# Fitting a helical minibinder to a DUF1840 domain

This site asks a binder to cover hydrophobic side chains while accommodating the backbone polar groups and charges among them. The target, a DUF1840 domain-containing protein from Betaproteobacteria, presents strand and loop residues beside a helical surface bearing phenylalanine, proline, arginine and glutamate. All structures and outcomes here are computed, so however reasonable an effect looks, it remains unmeasured.

Target sequence: MALVIFRSKAAADITMFAENARRIFEILGRPESPRGVITSEQVPDALQQLNAAVEEEKTQLNTGPAGTKNNEPSEPLQARGITFSQRAFPLIEMLRAAQKKGADVTWGT

Starting binder, 71 residues: PSAEEREYRVLEKLIEIQEELYFLLAKGIKDKKLLQRYKNRISRVAAMFDSPSVKMAKRSLLKAIEIIENN

Co-folded model of the target and the binder:
């Protein structure tokens, strides 16, 4: 079992199972690497890519039987499953903070 | 259950707490009693399995709470 730790001066460290981090790297179009950096200049694009993936997931889920478009968390049937949006949310918040403060995001130990 | 399986379950619980904390951050929830309950839960869950990974995850979560408290 492997972990990836994301770090930034702008936020607290984020621990993620490597399998979920792999999905993140696929979304960002980055090669999987034990160490890496999203520079402060790259942060806005990375954030946009992850947000787009979150919106795509929400659209697919919302076009199901429920058909609900709601950004607020709720306890419908989909809230019980592990979604990409749930897994990615801490990293998205780190990237938002990094964008605000002009900081890098790094991973690897 | 195996030691690896027990470690995985503890890490899974800690990561779930991480997701919850960032959700509270996004909603602007800063209730001190709630955050103290998270500190206690983190310590209790982390005590269930002693490993470098669990210690590191625990430290990261407690630091996240300190950041929330100091905002």
């Amino acid at each position: 079992m492997a972990l990836v730790i994301f770090r930034s001066k702008a936020a607290a460290d984020i621990t993620m199972f490597a399998e979920n981090a792999r999905r993140i790297f696929e979304i960002l179009g980055r090669p999987e690497s034990p160490r890496g950096v999203i520079t402060s200049e790259q942060v806005p694009d990375a954030l946009q890519q992850l947000n787009a993936a979150v919106e795509e997931e929400k659209t697919q889920l919302n076009t199901g039987p429920a058909g609900t478009k709601n950004n607020e968390p709720s306890e419908p049937l989909q809230a019980r499953g592990i979604t990409f949006s749930q897994r990615a949310f801490p990293l998205i918040e780190m990237l938002r903070a990094a964008q605000k403060k002009g900081a890098d995001v790094t991973w690897g130990t | 259950p195996s030691a690896e399986e027990r470690e995985y379950r503890v890490l899974e619980k800690l990561i779930e707490i991480q997701e919850e904390l960032y959700f509270l951050l996004a909603k602007g929830i800063k209730d001190k009693k709630l955050l103290q309950r998270y500190k206690n839960r983190i310590s209790r869950v982390a005590a269930m399995f002693d490993s470098p990974s669990v210690k590191m995850a625990k430290r990261s979560l407690l630091k996240a709470i300190e950041i929330i408290e100091n905002n």

The binder's helix 1 runs from target M1, L3 and F17, past I14 and T15, to F89 and P90. Helix 3 lies against target I5, A12 and D13. Each mutant is compared with the parent, the best design so far, and every replacement is in the binder.

## Q18→T

Q18→T underperforms in silico by a wide margin. In the parent, this helix 1 glutamine packs against target I14 and P90 and hydrogen-bonds to the backbone of target T15. The mutant has no reliable docked position, perhaps because short, branched threonine cannot span that distance.

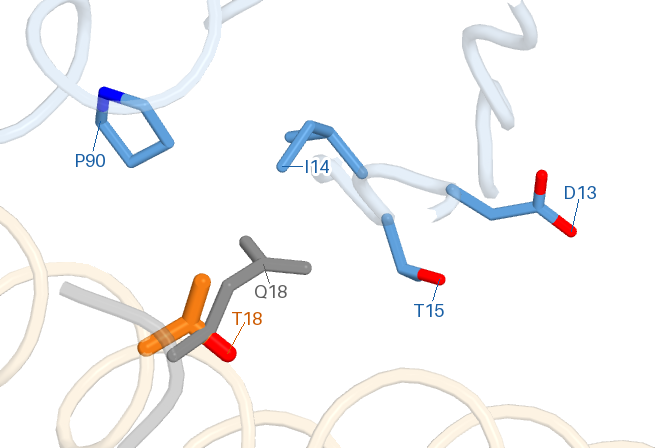
Q18→T near target D13, I14, T15 and P90, with the old side chain gray, the new one orange and target residues blue, as in all close-ups. The close-ups each come from a single predicted structure, whose polar contacts are dashed; only those that persist from model to model count as bonds in the text.

## E4→F/Y22→L

The calculation strongly disfavors E4→F/Y22→L. On helix 1, E4 only grazes target M1, whereas Y22 hydrogen-bonds to the backbone of target A12 and lies against I14, F89, P90 and E93. Y22's larger footprint makes it the likelier culprit, but the mutant cannot be placed confidently and this pair does not separate the effects.

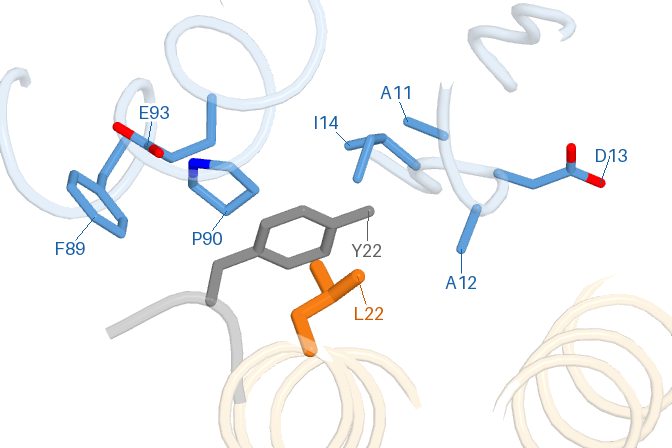
Y22→L near target A11, A12, D13, I14, F89, P90 and E93.

## E19→S

E19→S leaves the score about level. The helix 1 glutamate hydrogen-bonds to target Q86, forms a salt bridge with R87 and packs against both and P90. Serine merely brushes Q86, F89 and P90. The polar contacts may be worth little because water competes for them.

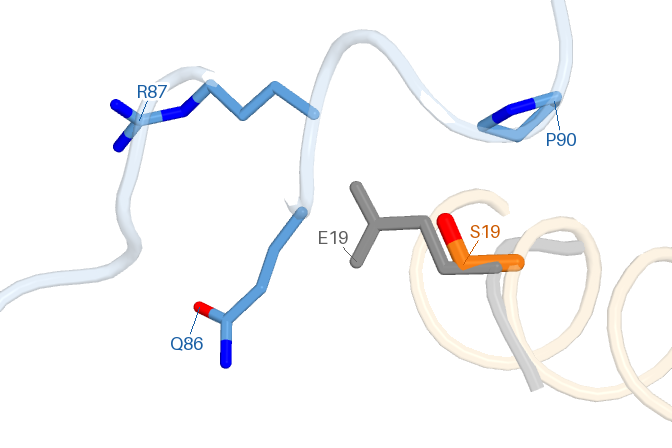
E19→S near target Q86, R87 and P90.

## S53→A/S60→A

S53→A/S60→A is superior by the score and becomes the parent. Both helix 3 positions keep their contacts: 53 skims target L3 and 60 rests on target D13. Binder Y22 loses its packing on F89. Alanine favors helices and has no hydroxyl to desolvate, either of which could help, but neither replacement can be credited alone.

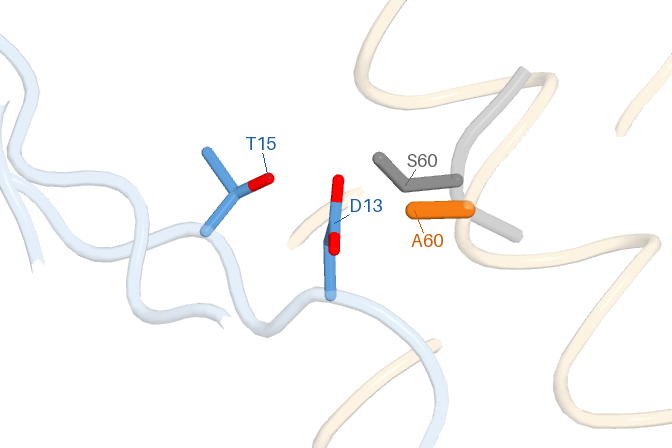
S60→A near target D13 and T15.

## Q18→N

With Q18→N, the binder is much less likely to bind, by the model. Asparagine keeps the hydrogen bond to the target T15 backbone but no longer packs on I14 or P90, and helix 3 loses contacts with target A12 and D13. Taken with threonine, this suggests that glutamine's length matters as well as its amide.

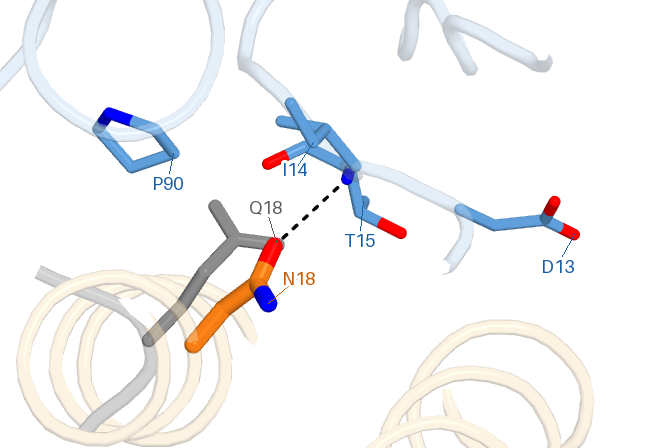
Q18→N near target D13, I14, T15 and P90.

## L11→S

L11→S falls far below the parent in silico. Leucine, on helix 1, reaches both target L3 and F17, while serine touches only F17. A small polar group probably leaves this hydrophobic patch poorly covered.

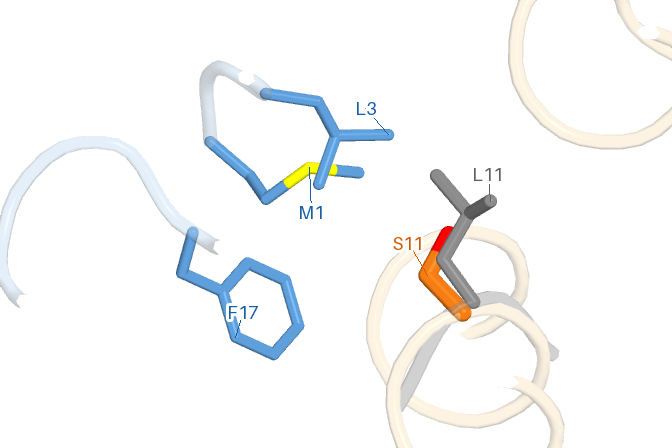
L11→S near target M1, L3 and F17.

## Y22→L

Y22→L alone is heavily disfavored by the calculation. The parent's tyrosine packs on target I14, P90 and E93, and with leucine no dependable complex emerges. This replacement could therefore account for the E4→F/Y22→L result. Leucine's forked shape may fit badly, or its purely nonpolar tip may be unsuitable near E93 and the loop backbone.

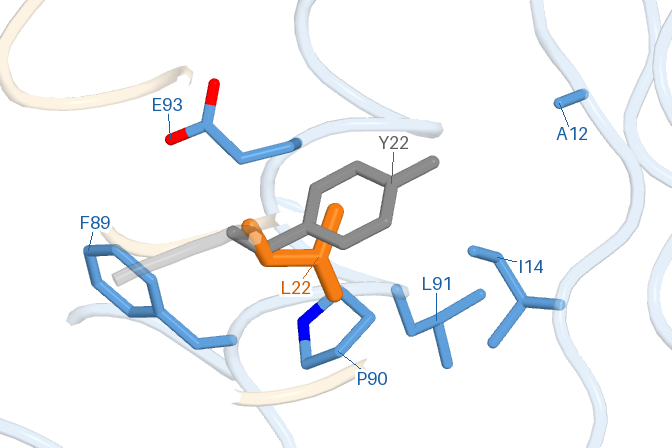
Y22→L laid onto the parent's pose, near target A12, I14, F89, P90, L91 and E93.

## E12→M/A26→I

By the score, E12→M/A26→I is greatly inferior. In the parent's helix 1, E12 lies against target F17 and A26 against target F89. Making both more hydrophobic leaves the binding mode uncertain. Isoleucine might crowd F89, or the lost charge might matter, but the two cannot be distinguished.

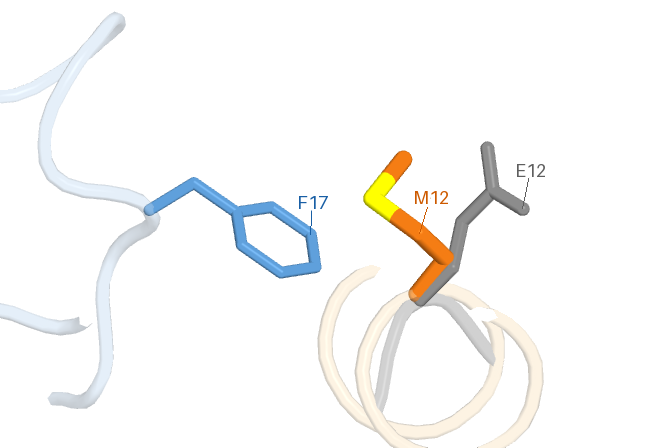
E12→M laid onto the parent's pose, beside target F17.

## Y8→R

The model rates Y8→R far less likely to bind. The helix 1 tyrosine covers target M1 and F17. Arginine keeps M1 and gains a salt bridge to the target's E19, but leaves F17, while binder L11, I15 and Q18 lose packing on target L3, T15 and P90, respectively. The ion pair apparently cannot make up for the aromatic ring.

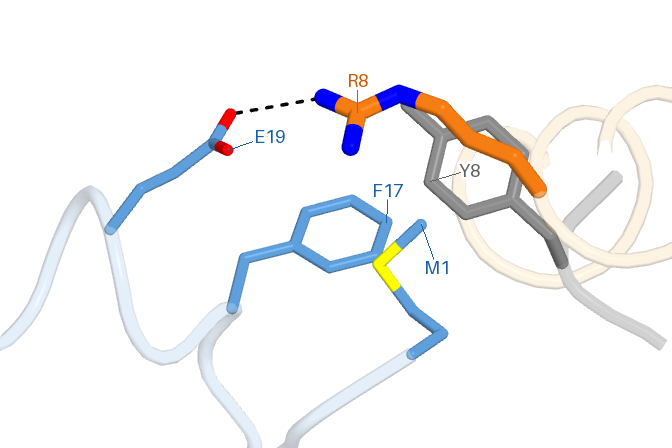
Y8→R near target M1, F17 and E19.

## Y8→F

Y8→F performs on a par with the parent in silico. Phenylalanine retains the packing on target M1 and F17, although binder M56 loses touch with target I5. Set against arginine, this points to the ring as the useful part and the hydroxyl as dispensable.

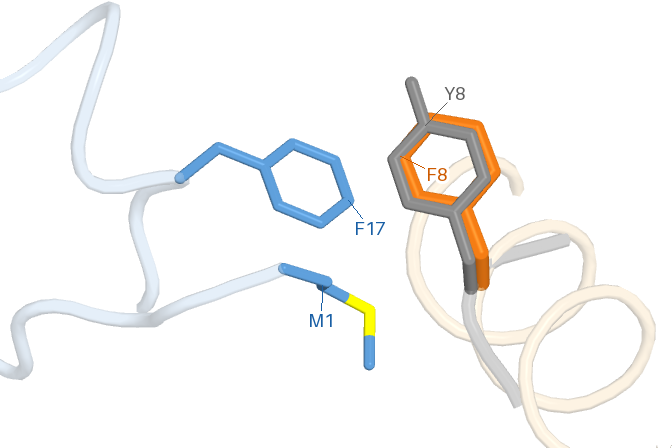
Y8→F near target M1 and F17.

## I15→L/Y22→L

I15→L/Y22→L is far inferior by the score. I15 sits mid-helix 1 against target T15 and F17, and Y22 against I14, P90 and E93; the mutant has no trustworthy placement. Since Y22→L does this unaided, little can be learned about leucine at 15.

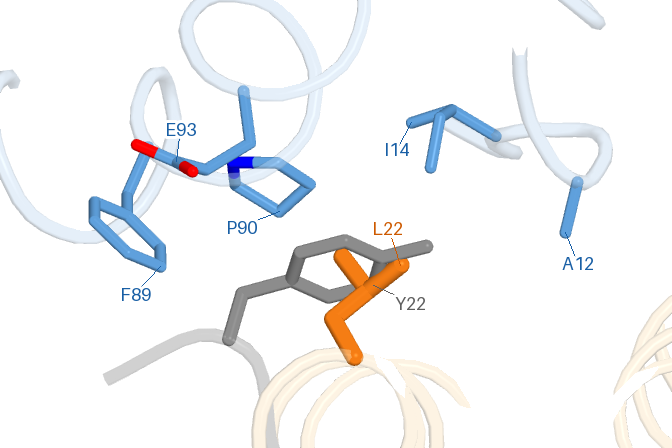
Y22→L in the double mutant, near target A12, I14, F89, P90 and E93.

## E19→Y/A57→H

The calculation comes down hard against E19→Y/A57→H. Tyrosine trades the salt bridge with target R87 for packing on P90. On helix 3, histidine packs against and hydrogen-bonds to target T15, which alanine hardly reaches, while binder L11 loses target L3. Because serine at 19 is tolerated, added bulk at either position seems a likelier cause than the missing bridge.

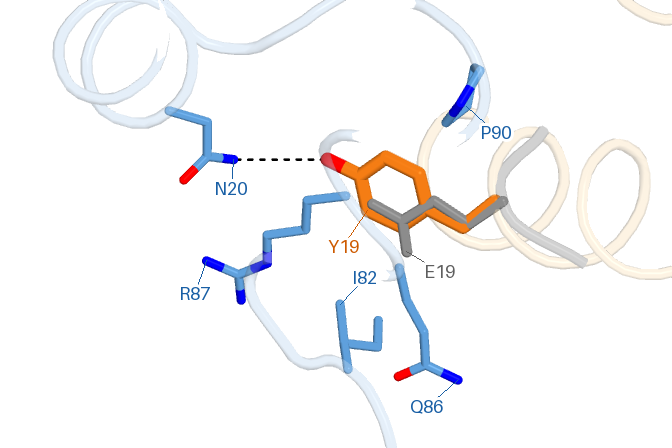
E19→Y near target N20, I82, Q86, R87 and P90.

## L11→A/E19→D

L11→A/E19→D underperforms severely in silico. Alanine touches target M1 and F17 but not L3, and aspartate loses the R87 salt bridge, only glancing off Q86 and P90. Binder Q18 also leaves P90. The loss of L3 echoes L11→S, though either replacement may contribute.

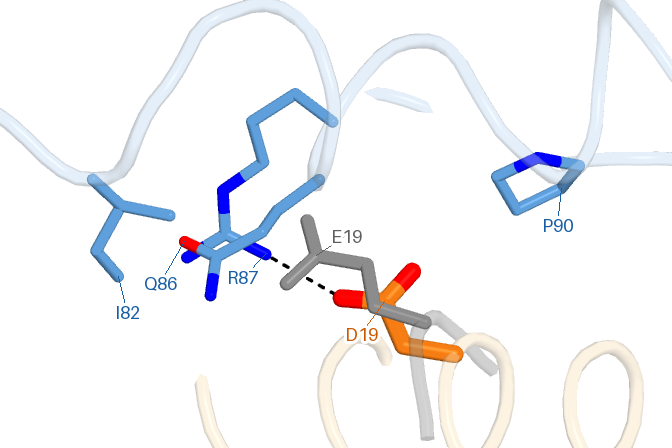
E19→D near target I82, Q86, R87 and P90.

## L11→A/F23→I

L11→A/F23→I is disfavored by the calculation, plainly but less steeply. Alanine again misses target L3, while isoleucine on helix 1 packs against target F89, which F23 scarcely meets. Every mutant with a small residue at 11 loses L3 and ranks lower, suggesting that leucine's reach matters. The effect of F23→I alone is unresolved.

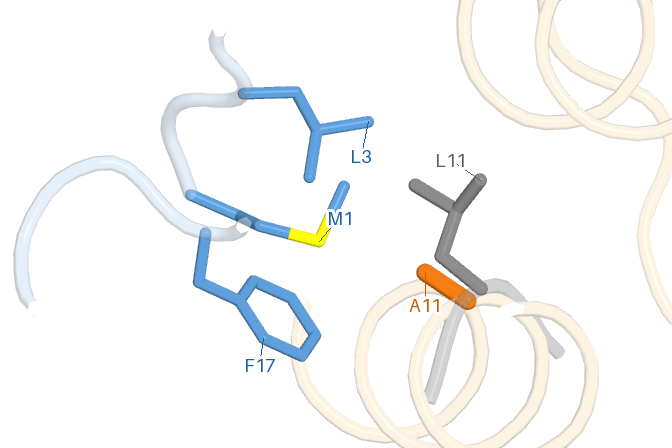
L11→A near target M1, L3 and F17.

## E12→D

E12→D outperforms the parent in silico and is carried forward. Aspartate keeps the charge and still packs on target F17. Farther along helix 1, Y22 regains F89 and its hydrogen bond to the target A12 backbone. Those contacts also return in poorer mutants, so they do not explain the gain; a shorter acid may simply sit better near target R87.

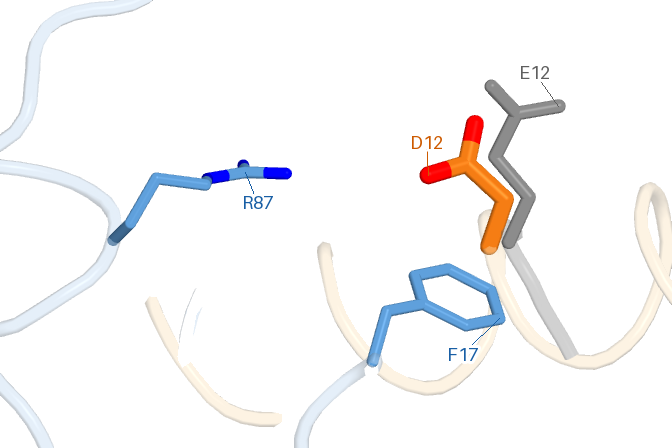
E12→D near target F17 and R87.

## E4→I/E7→Q

The calculation shows no real preference between E4→I/E7→Q and the parent. Isoleucine gives up E4's hydrogen bond to the target M1 backbone and makes no lasting contact, while glutamine packs on M1 as E7 does. Neither charge at the start of helix 1 appears essential.

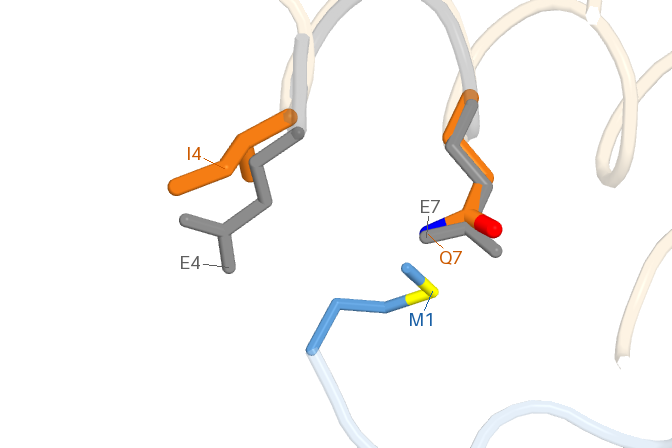
E4→I/E7→Q beside target M1.

## A60→Q

A60→Q makes binding far less likely, by the model. Where alanine just rests on target D13, glutamine adds packing on I14 and hydrogen bonds to the D13 backbone and T15. However, binder E4 loses its bond to target M1, Q18 leaves P90 and K63 leaves target A12. The longer side chain may wedge the binder out of position.

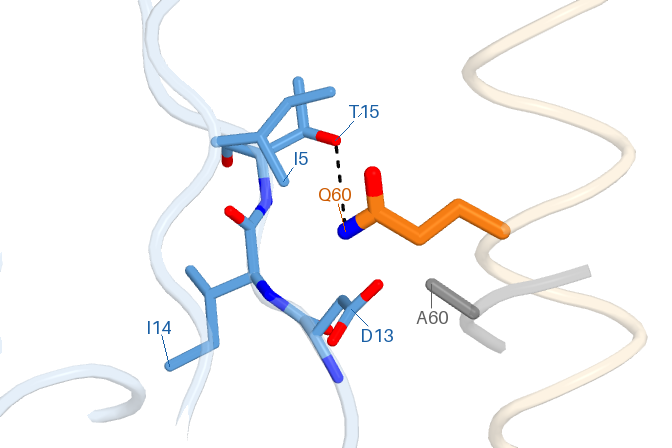
A60→Q near target I5, D13, I14 and T15.

## Y22→S

Y22→S is favored by the calculation and becomes the parent. Serine keeps target F89 and P90 but gives up I14, E93 and the hydrogen bond to the A12 backbone, so the lost contacts do not explain the gain. Evidently the ring is unnecessary. Serine and tyrosine both carry a hydroxyl that leucine lacks, so polarity may suit this spot, with the smaller residue perhaps seating more easily.

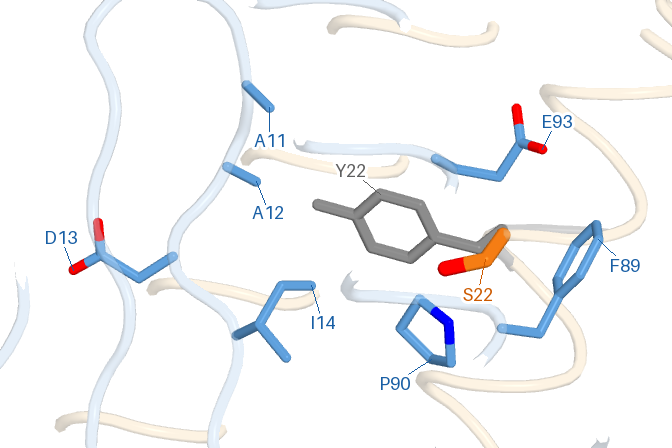
Y22→S near target A11, A12, D13, I14, F89, P90 and E93.

## A60→E

A60→E scores as markedly inferior. Alanine's contact with target D13 gives way to a complex the model cannot settle on. Glutamate brings the length of glutamine and would put a negative charge beside an aspartate, so crowding and repulsion are both plausible.

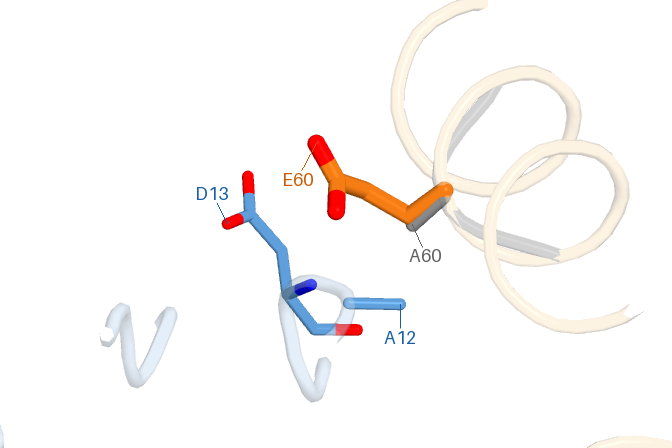
A60→E laid onto the parent's pose, near target A12 and D13.

## The resulting design

The best design carries E12→D/Y22→S/S53→A/S60→A. It far outperforms the start in silico, and its interface is predicted with confidence.

Final binder: PSAEEREYRVLDKLIEIQEELSFLLAKGIKDKKLLQRYKNRISRVAAMFDSPAVKMAKRALLKAIEIIENN

In this model, binder D12 forms salt bridges with target R80 and R87, which are not seen when E12→D is first introduced. Binder A26 packs on target F89 and E93, and K63 and I67 cover the target loop around A12.

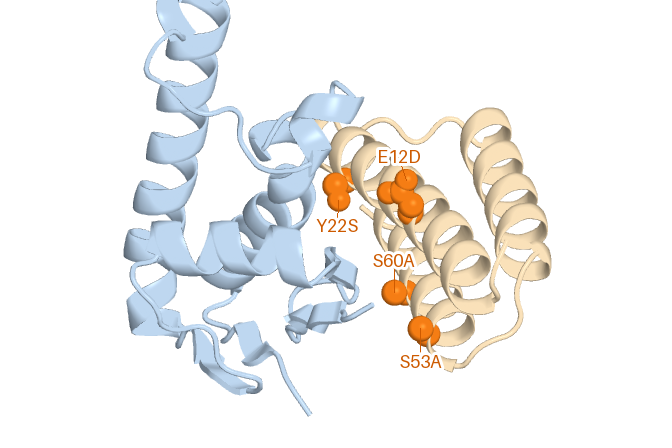
The final complex, with the target pale blue, the binder pale orange and side chains that differ from the start shown as orange spheres.

## What this target wants

The predictions favor a helix 1 anchored by an aromatic ring at 8 and leucine at 11, covering target M1, L3 and F17. I15 continues that surface, though it is never varied alone. Position 18 calls for glutamine, long enough to bond to the target T15 backbone while packing on I14 and P90. Aspartate is preferred to glutamate at 12, near the target's arginines, and serine to tyrosine at 22, against F89 and P90. On helix 3, the model favors a small residue at 60, with alanines at 53 and 60 supported as a pair.

The charges at binder positions 4, 7 and 19 look negotiable. The calculations argue against arginine at 8, small residues at 11, shorter side chains at 18, leucine at 22, and glutamine or glutamate at 60. Here, a new hydrogen bond or salt bridge is not predicted to help when it comes at the expense of the existing packing.